Researcher: The target is a DUF1484 domain-containing protein from Noviherbaspirillum.

Target sequence: MEINRIKQQLARVEQSIEFAREMCERNTQKQICASLRSLNRESAQLKYSLADTRHDEAFRNYGEHLRDTGEFLMRSSERLQHKDTRSALVQLHDELFVLADYLQ

Starting nanobody, numbered sequentially: QVQLQESGGGLVQPGGSLRLSCAASGFTFKIKVMGWFRQAPGKEREFVAASNSGLGLTNYADSVKGRFTISTDNAKNTVYLQMNSLNSGDTAVYYCAAAFSFFQLDLDPEDVAYWGQGTQVTVSS

Here is the predicted structure of the unmutated complex.
Amino acid sequence: MEINRIKQQLARVEQSIEFAREMCERNTQKQICASLRSLNRESAQLKYSLADTRHDEAFRNYGEHLRDTGEFLMRSSERLQHKDTRSALVQLHDELFVLADYLQ
Amino acid sequence: QVQLQESGGGLVQPGGSLRLSCAASGFTFKIKVMGWFRQAPGKEREFVAASNSGLGLTNYADSVKGRFTISTDNAKNTVYLQMNSLNSGDTAVYYCAAAFSFFQLDLDPEDVAYWGQGTQVTVSS
Repeated sequence: MEINRIKQQLARVEQSIEFAREMCERNTQKQICASLRSLNRESAQLKYSLADTRHDEAFRNYGEHLRDTGEFLMRSSERLQHKDTRSALVQLHDELFVLADYLQ
Repeated sequence: QVQLQESGGGLVQPGGSLRLSCAASGFTFKIKVMGWFRQAPGKEREFVAASNSGLGLTNYADSVKGRFTISTDNAKNTVYLQMNSLNSGDTAVYYCAAAFSFFQLDLDPEDVAYWGQGTQVTVSS
């Protein structure tokens, strides 16, 4: 049950990352782009690792990392002038927090 | 406001050892992956080592495996690089790096969110 919710939320996160990365290329801060690059690669890895249920503590710790990253993206978005980029980062923040809740 | 301050560089004879330190300040608890790159004159900056302190994971460039050890002191928000059996190929400016990755420790320079100013290591016979 929990795994299906995690997979569904991960798909939403991946869509939000892709959209944010497109916006970032037009209006780039380097730290934002580095964080999106990391999230993109690691969300793909997480999807693969869900079949291997060894754990658990790593997934909970990743959830905490997702909250920290989302907080960084939210704060960074407040400094951006480009509205579409701001909205993309806010959306990603919200989706990261939902995913982090499921990984608890 | 994240700042990375390296120390511990210097001149050392071949076969010798040095320990580099990098103290992080600002929002360091939001960054789980820290590491080291180096740049020799006329070369591109290259990966040396990285760690995720929360998971106890490390990764090393092949050229330093077995000679260099990355470690952390979370109470001091500090990452270390113990460099043993140094040779002239290790002469470079060493840069502390912080990245937003969590699992991925095979870092490229584009993965790095924050850099230190660098500390010179010179191995001279």

Modeller: Every structure and effect here is predicted, and none is measured.

Researcher: Does G54K/S101L weaken or strengthen the nanobody's association with the target?

Modeller: It is predicted to strengthen it. In CDR2, Lys54 reaches target Asn61, where glycine had no steady contact. In CDR3, Leu101 trades serine's backbone hydrogen bond to target Ser38 for packing against Ser38 and Glu42. Either larger side chain may help by covering more surface. This becomes the running best.

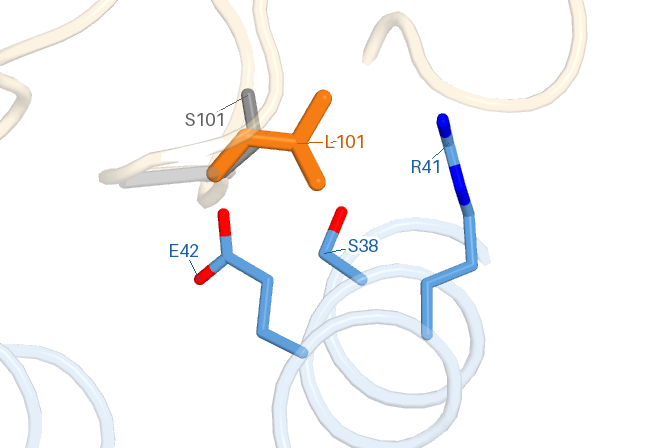
S101L beside target Ser38, Arg41 and Glu42, with the old side chain gray, the new one orange and target residues blue. Each close-up shows one of several predicted models, with close polar atoms joined by dashes; the text follows the consensus of the predictions, so the two can differ.

Researcher: Can I order K54V/L101Q/Q104W without worrying about losing binding?

Modeller: No, predicted binding drops sharply. Val54 and Gln101 keep their predecessors' packing partners, but Trp104 loses glutamine's hydrogen bonds to target Arg41 and Gln45. The binder's Asp106 also loses its salt bridge to Arg41, so the bulky ring may disturb this polar patch.

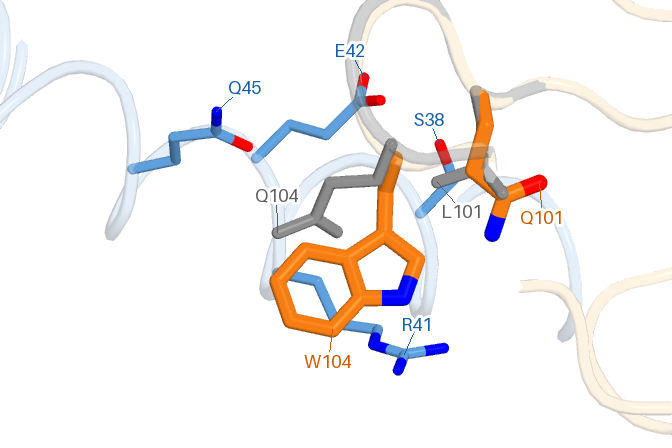
Q104W and L101Q near target Ser38, Arg41, Glu42 and Gln45.

Researcher: Is the nanobody a worse binder than the running best after F102L/D106N/D111L?

Modeller: Yes, far worse in the prediction, with no reliable bound arrangement. Phe102 lay against target Asn61, Tyr62 and His65, and both aspartates paired with target Arg41. Losing a ring and two complementary charges together could explain it.

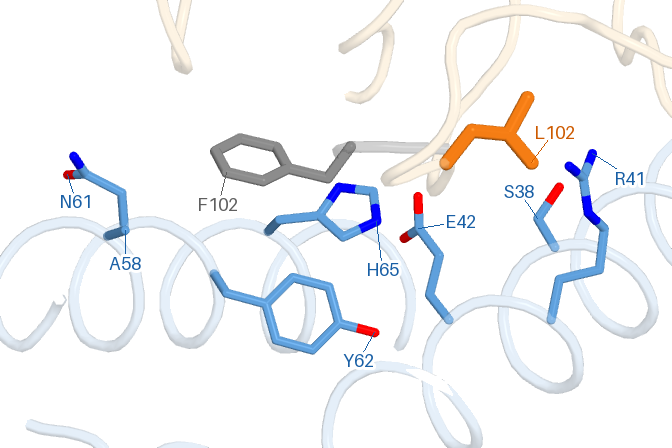
F102L laid onto the earlier design's pose, near target Asn61, Tyr62 and His65.

Researcher: Would you expect I31P/A99G/Q104V to destabilise the complex?

Modeller: No, I expect a more stable complex. Val104 gives up glutamine's side-chain hydrogen bonds but still rests on target Arg41 and Glu42, keeping the backbone bond to Glu42. Positions 31 and 99 make no steady contact before or after, though proline and glycine may reshape the loops: the binder's Phe29 now meets target Asp68 and Glu71 as Lys30 lets go of them. All three substitutions carry forward.

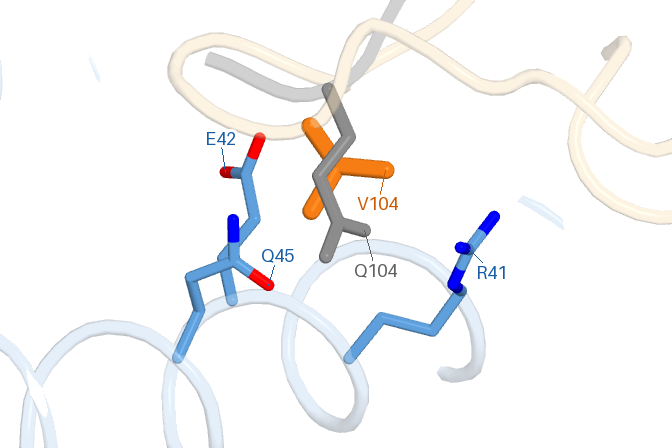
Q104V beside target Arg41, Glu42 and Gln45.

Researcher: Is L101Y/F103V/D108W better, worse or the same as the running best?

Modeller: Much worse by prediction, and its placement is uncertain. Phe103 covered target Ala58, Phe59 and Tyr62, a patch valine is probably too short to fill. Trp108 cannot replace the salt bridge to target Arg37, and tyrosine may crowd Leu101's site.

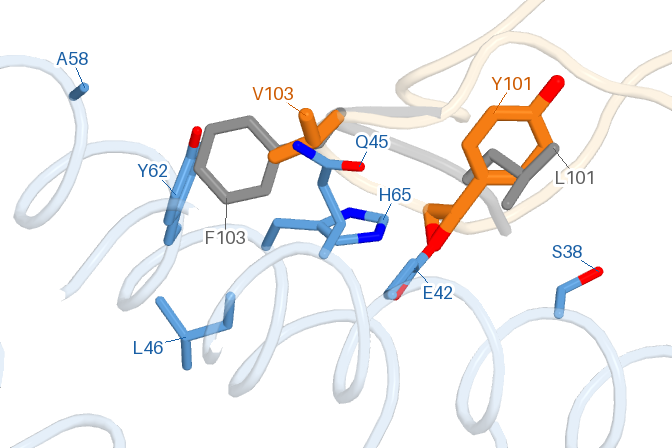
F103V and L101Y near target Ser38, Glu42, Ala58 and Tyr62.

Researcher: Does S53T/D108E weaken or strengthen the association?

Modeller: Neither, as modelled. Position 53 has no steady target contact as serine or threonine, and Glu108 pairs with target Arg37 just as aspartate did. Either acid seems to serve, and the running best stays.

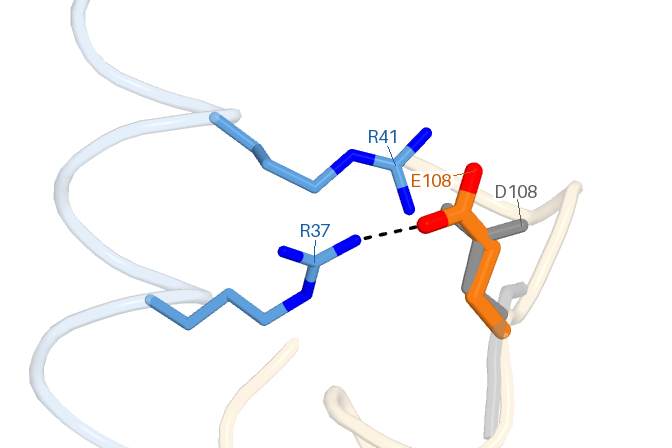
D108E beside target Arg37 and Arg41.

Researcher: Can I order F100L/A113N without risking binding?

Modeller: No, expect a large loss. Leu100 keeps the backbone bond to target His65 and the contact with Phe72, but misses Ser35 and Thr69, which phenylalanine reached. Asn113 adds hydrogen bonds to target Gln31 and Ser35 but loses alanine's packing on Gln31. The polar gains apparently cannot replace the lost fit.

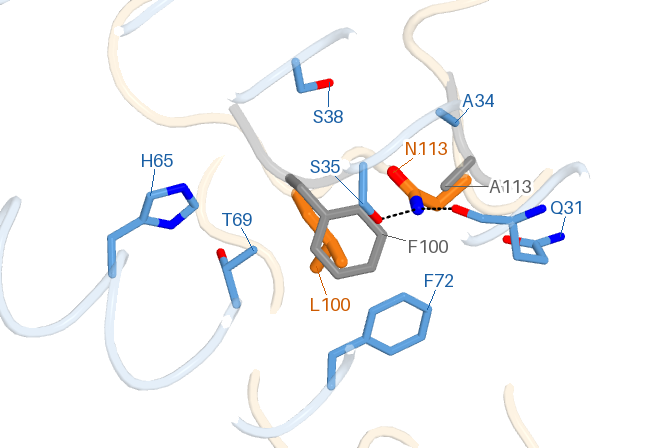
F100L and A113N near target Gln31, Ser35, Thr69 and Phe72.

Researcher: Does L55Q/V112F leave a worse binder than the running best?

Modeller: Yes, predicted binding is much worse. Position 55 swaps a hydrophobic contact with target Ala58 for a hydrogen bond and packing with Asn61, which the binder's Lys54 no longer touches. Position 112 only grazes target Ala34 either way. The binder's Phe100 also shifts its backbone bond from target His65 to Ser38, suggesting a less favorable seating.

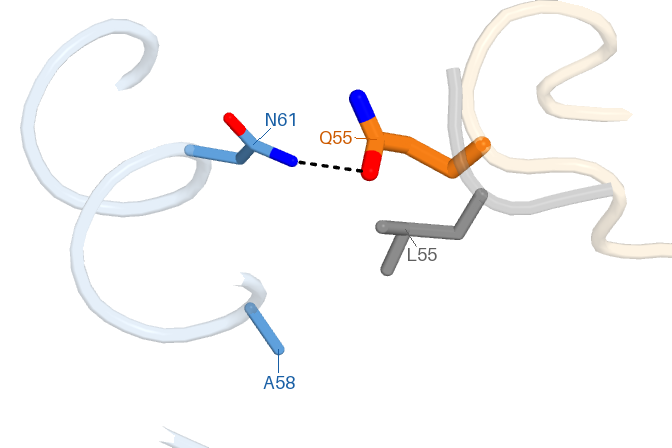
L55Q beside target Ala58 and Asn61.

Researcher: Would you expect K32Y/F100L/F102L to destabilise the complex?

Modeller: Yes, severely, and no convincing complex emerges. Tyrosine cannot reproduce Lys32's salt bridge with target Asp68, while the leucines remove the rings that lay against target Phe72 and Tyr62. Their separate costs are unknown.

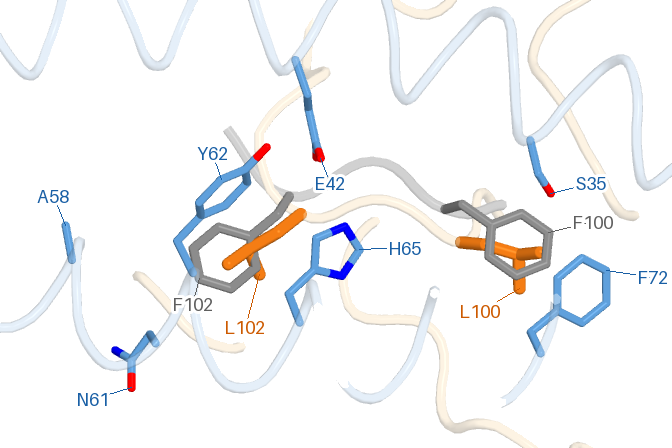
F100L and F102L near target Tyr62, His65 and Phe72.

Researcher: How does F29W/F100I/Y114F compare with the running best: better, worse or the same?

Modeller: It is predicted to be far worse. Ile100 keeps phenylalanine's partners and adds target Leu39. Trp29 moves from target Glu71 to Phe72, which Phe114 also reaches. Those contacts don't explain the drop, though elsewhere the binder's Lys54, Leu55 and Phe103 lose target Asn61, Ala58 and Phe59, respectively.

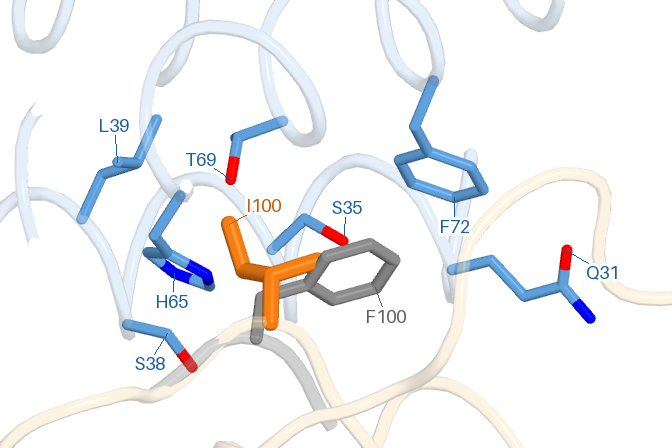
F100I among target Ser35, Leu39, Thr69 and Phe72.

Researcher: Does F102W/D108P/D111S weaken or strengthen the association?

Modeller: It weakens it greatly in the model, leaving no dependable pose. Asp108 paired with target Arg37, and Asp111 with both Arg37 and Arg41; proline and serine offer no charge. Tryptophan may also be too large for Phe102's site.

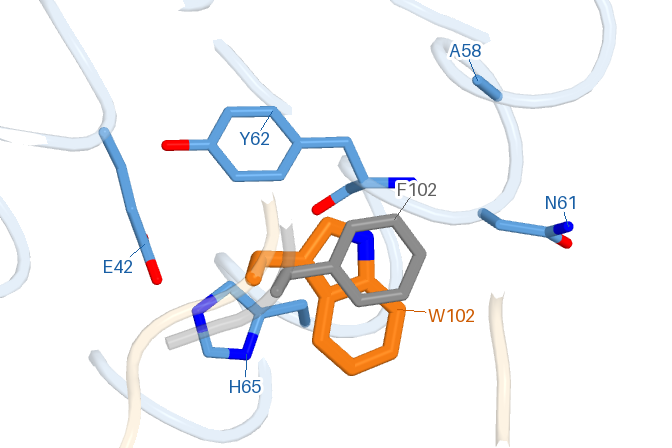
F102W near target Asn61, Tyr62 and His65.

Researcher: Can I order L57S/D108E/Y114W without worrying about binding?

Modeller: Yes, predicted binding improves. Position 57 still has no steady target contact, Glu108 keeps the Arg37 salt bridge, and Trp114 lies on target Gln31 as tyrosine did. The binder's Phe29 trades target Glu71 for His65 and Thr69, and Phe100 gains Gln31. Since D108E made little difference alongside S53T, the other two substitutions are likelier causes. This is the new running best.

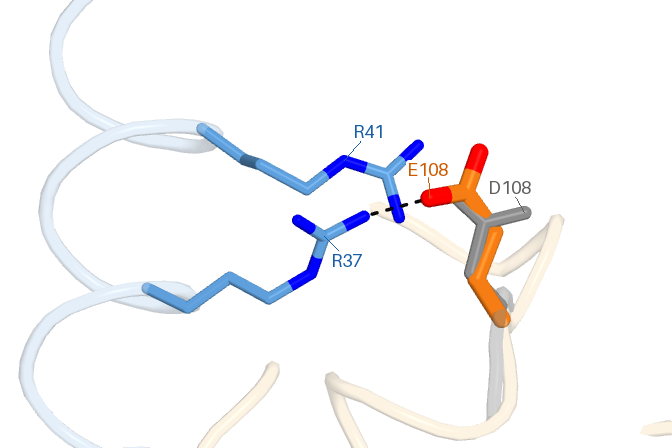
D108E next to target Arg37 and Arg41.

Researcher: Is the nanobody worse than the running best after F102M/V104H/W114K?

Modeller: Yes, it is computed to bind far worse. Met102 retains phenylalanine's partners and His104 adds target Gln45, but Lys114 loses Gln31. The contacts just gained by the binder's Phe29 and Phe100 disappear too. Trp114 may support that packing, although methionine could also fit less snugly than a flat ring.

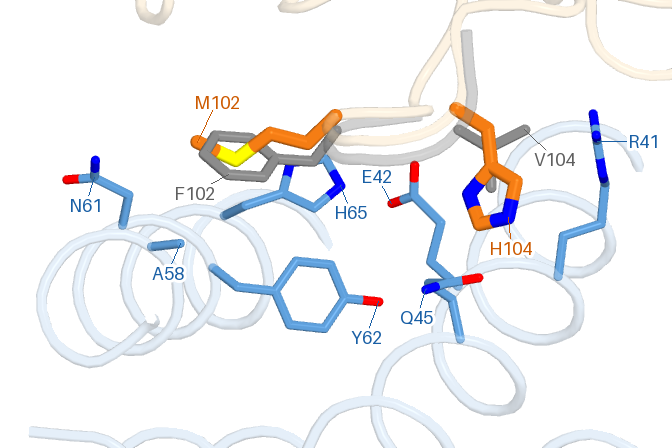
F102M and V104H near target Glu42, Gln45, Tyr62 and His65.

Researcher: Would you expect F100W/F102Y/D111G to destabilise the complex?

Modeller: Yes, greatly, with no trustworthy docking predicted. Both rings stay aromatic but grow, perhaps crowding the target helix around His65. Glycine also removes Asp111's salt bridges to target Arg37 and Arg41, so ring size may not be the cause.

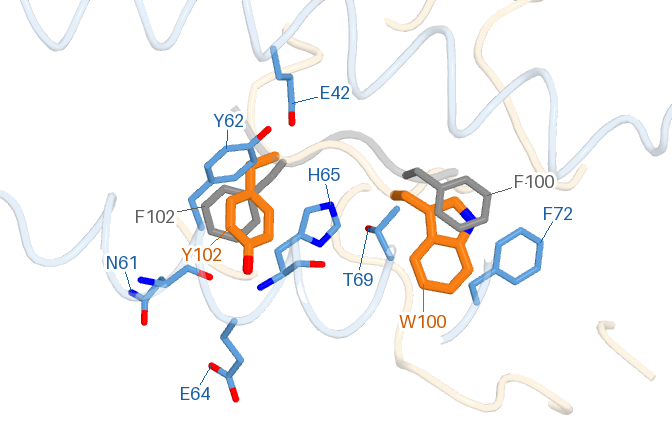
F100W and F102Y laid onto the earlier design's pose, near target Tyr62, His65 and Phe72.

Researcher: Is L101S/V104D/W114Y better, worse or the same as the running best?

Modeller: Worse, according to the prediction. Ser101 only brushes target Ser38 and Glu42, where leucine packed. Asp104 gains a salt bridge to target Arg41 but sits against the like-charged Glu42. Tyr114 keeps Gln31, yet the binder's Phe29 again loses target His65 and Thr69, consistent with a supporting role for tryptophan.

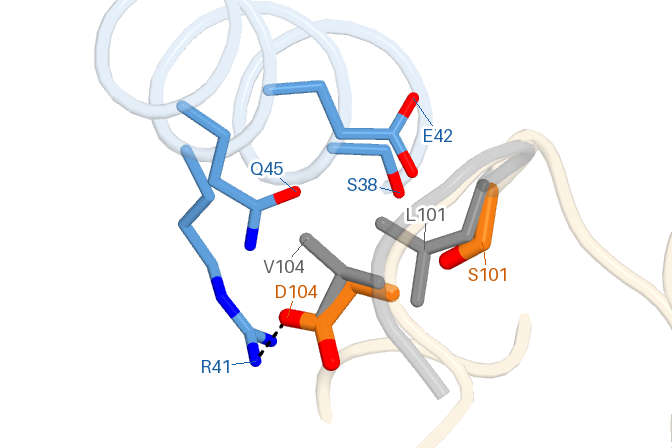
V104D and L101S near target Ser38, Arg41 and Glu42.

Researcher: Does F102M/A113T weaken or strengthen the association?

Modeller: It is predicted to weaken it sharply, and the binding position is unresolved. Flexible methionine replaces the ring against target Tyr62 and His65, while branched threonine may crowd target Gln31, where alanine fitted. Methionine kept its contacts in the earlier mutant, so it may not be solely responsible.

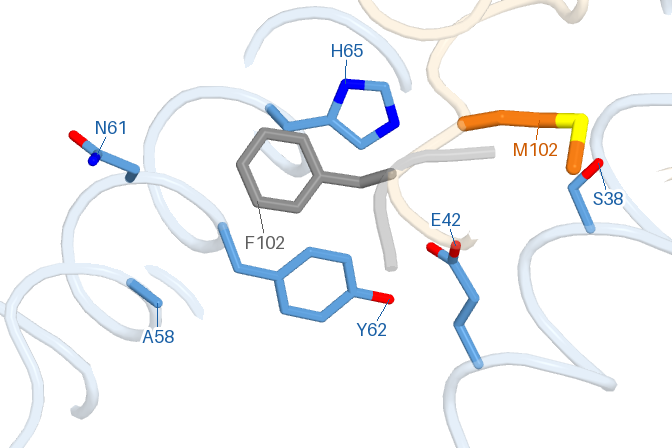
F102M laid onto the earlier design's pose, near target Asn61, Tyr62 and His65.

Researcher: Can I order L101A/F103R/A113G without fear of losing binding?

Modeller: No, expect a steep drop, with no well-defined complex. Ala101 and Gly113 trim side chains that touched target Ser38, Glu42 and Gln31. Arg103 would put a charge where phenylalanine covered target Ala58 and Tyr62, probably a poor match for that hydrophobic patch.

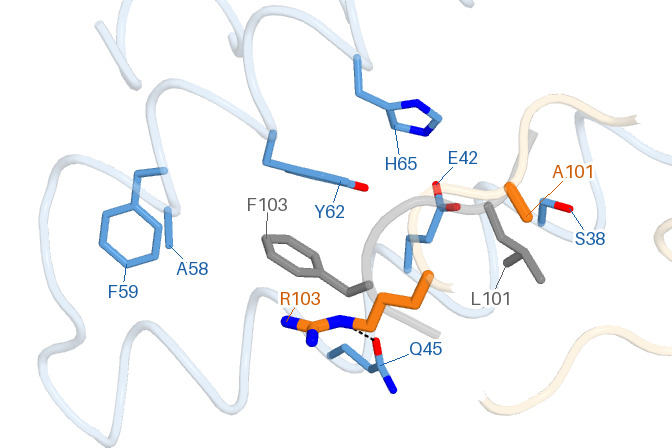
F103R and L101A near target Ser38, Glu42, Ala58 and Tyr62.

Researcher: Which design is best overall?

Modeller: The one carrying I31P/G54K/L57S/A99G/S101L/Q104V/D108E/Y114W. It is predicted to bind far better than the start, with a confidently modelled interface.

Its sequence: QVQLQESGGGLVQPGGSLRLSCAASGFTFKPKVMGWFRQAPGKEREFVAASNSKLGSTNYADSVKGRFTISTDNAKNTVYLQMNSLNSGDTAVYYCAAGFLFFVLDLEPEDVAWWGQGTQVTVSS

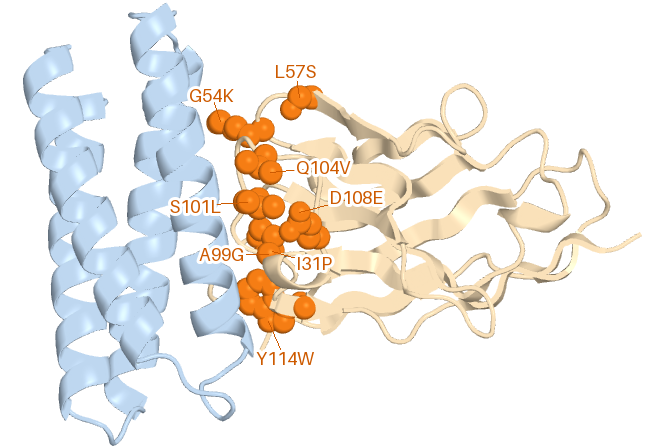
The whole final complex, with the target pale blue, the binder pale orange and side chains that differ from the start as orange spheres.

Researcher: What does this target want from a binder?

Modeller: The predictions favor a hydrophobic CDR3 stretch laid across its helices. The binder's Phe100 meets target Gln31, Ser35 and Phe72; Phe102 meets Asn61, Tyr62 and His65; and Phe103 meets Ala58 and Tyr62. Medium-sized aliphatic side chains suit positions 101 and 104, while the backbone of 102 to 104 hydrogen-bonds to target Glu42.

They also favor complementary charges: acids at binder positions 106, 108 and 111 for target Arg37 and Arg41, and Lys32 for target Asp68. Around these, the binder's Phe29 covers the His65 to Phe72 stretch, Lys54 and Leu55 touch Asn61 and Ala58, and small Ala113 and large Trp114 rest on Gln31.

Avoid replacing the three CDR3 phenylalanines, removing those charges, or trading packing for extra polar contacts. Mutants that did so generally fared worse in the predictions, though each combined substitutions, so preferences at single positions remain inferences.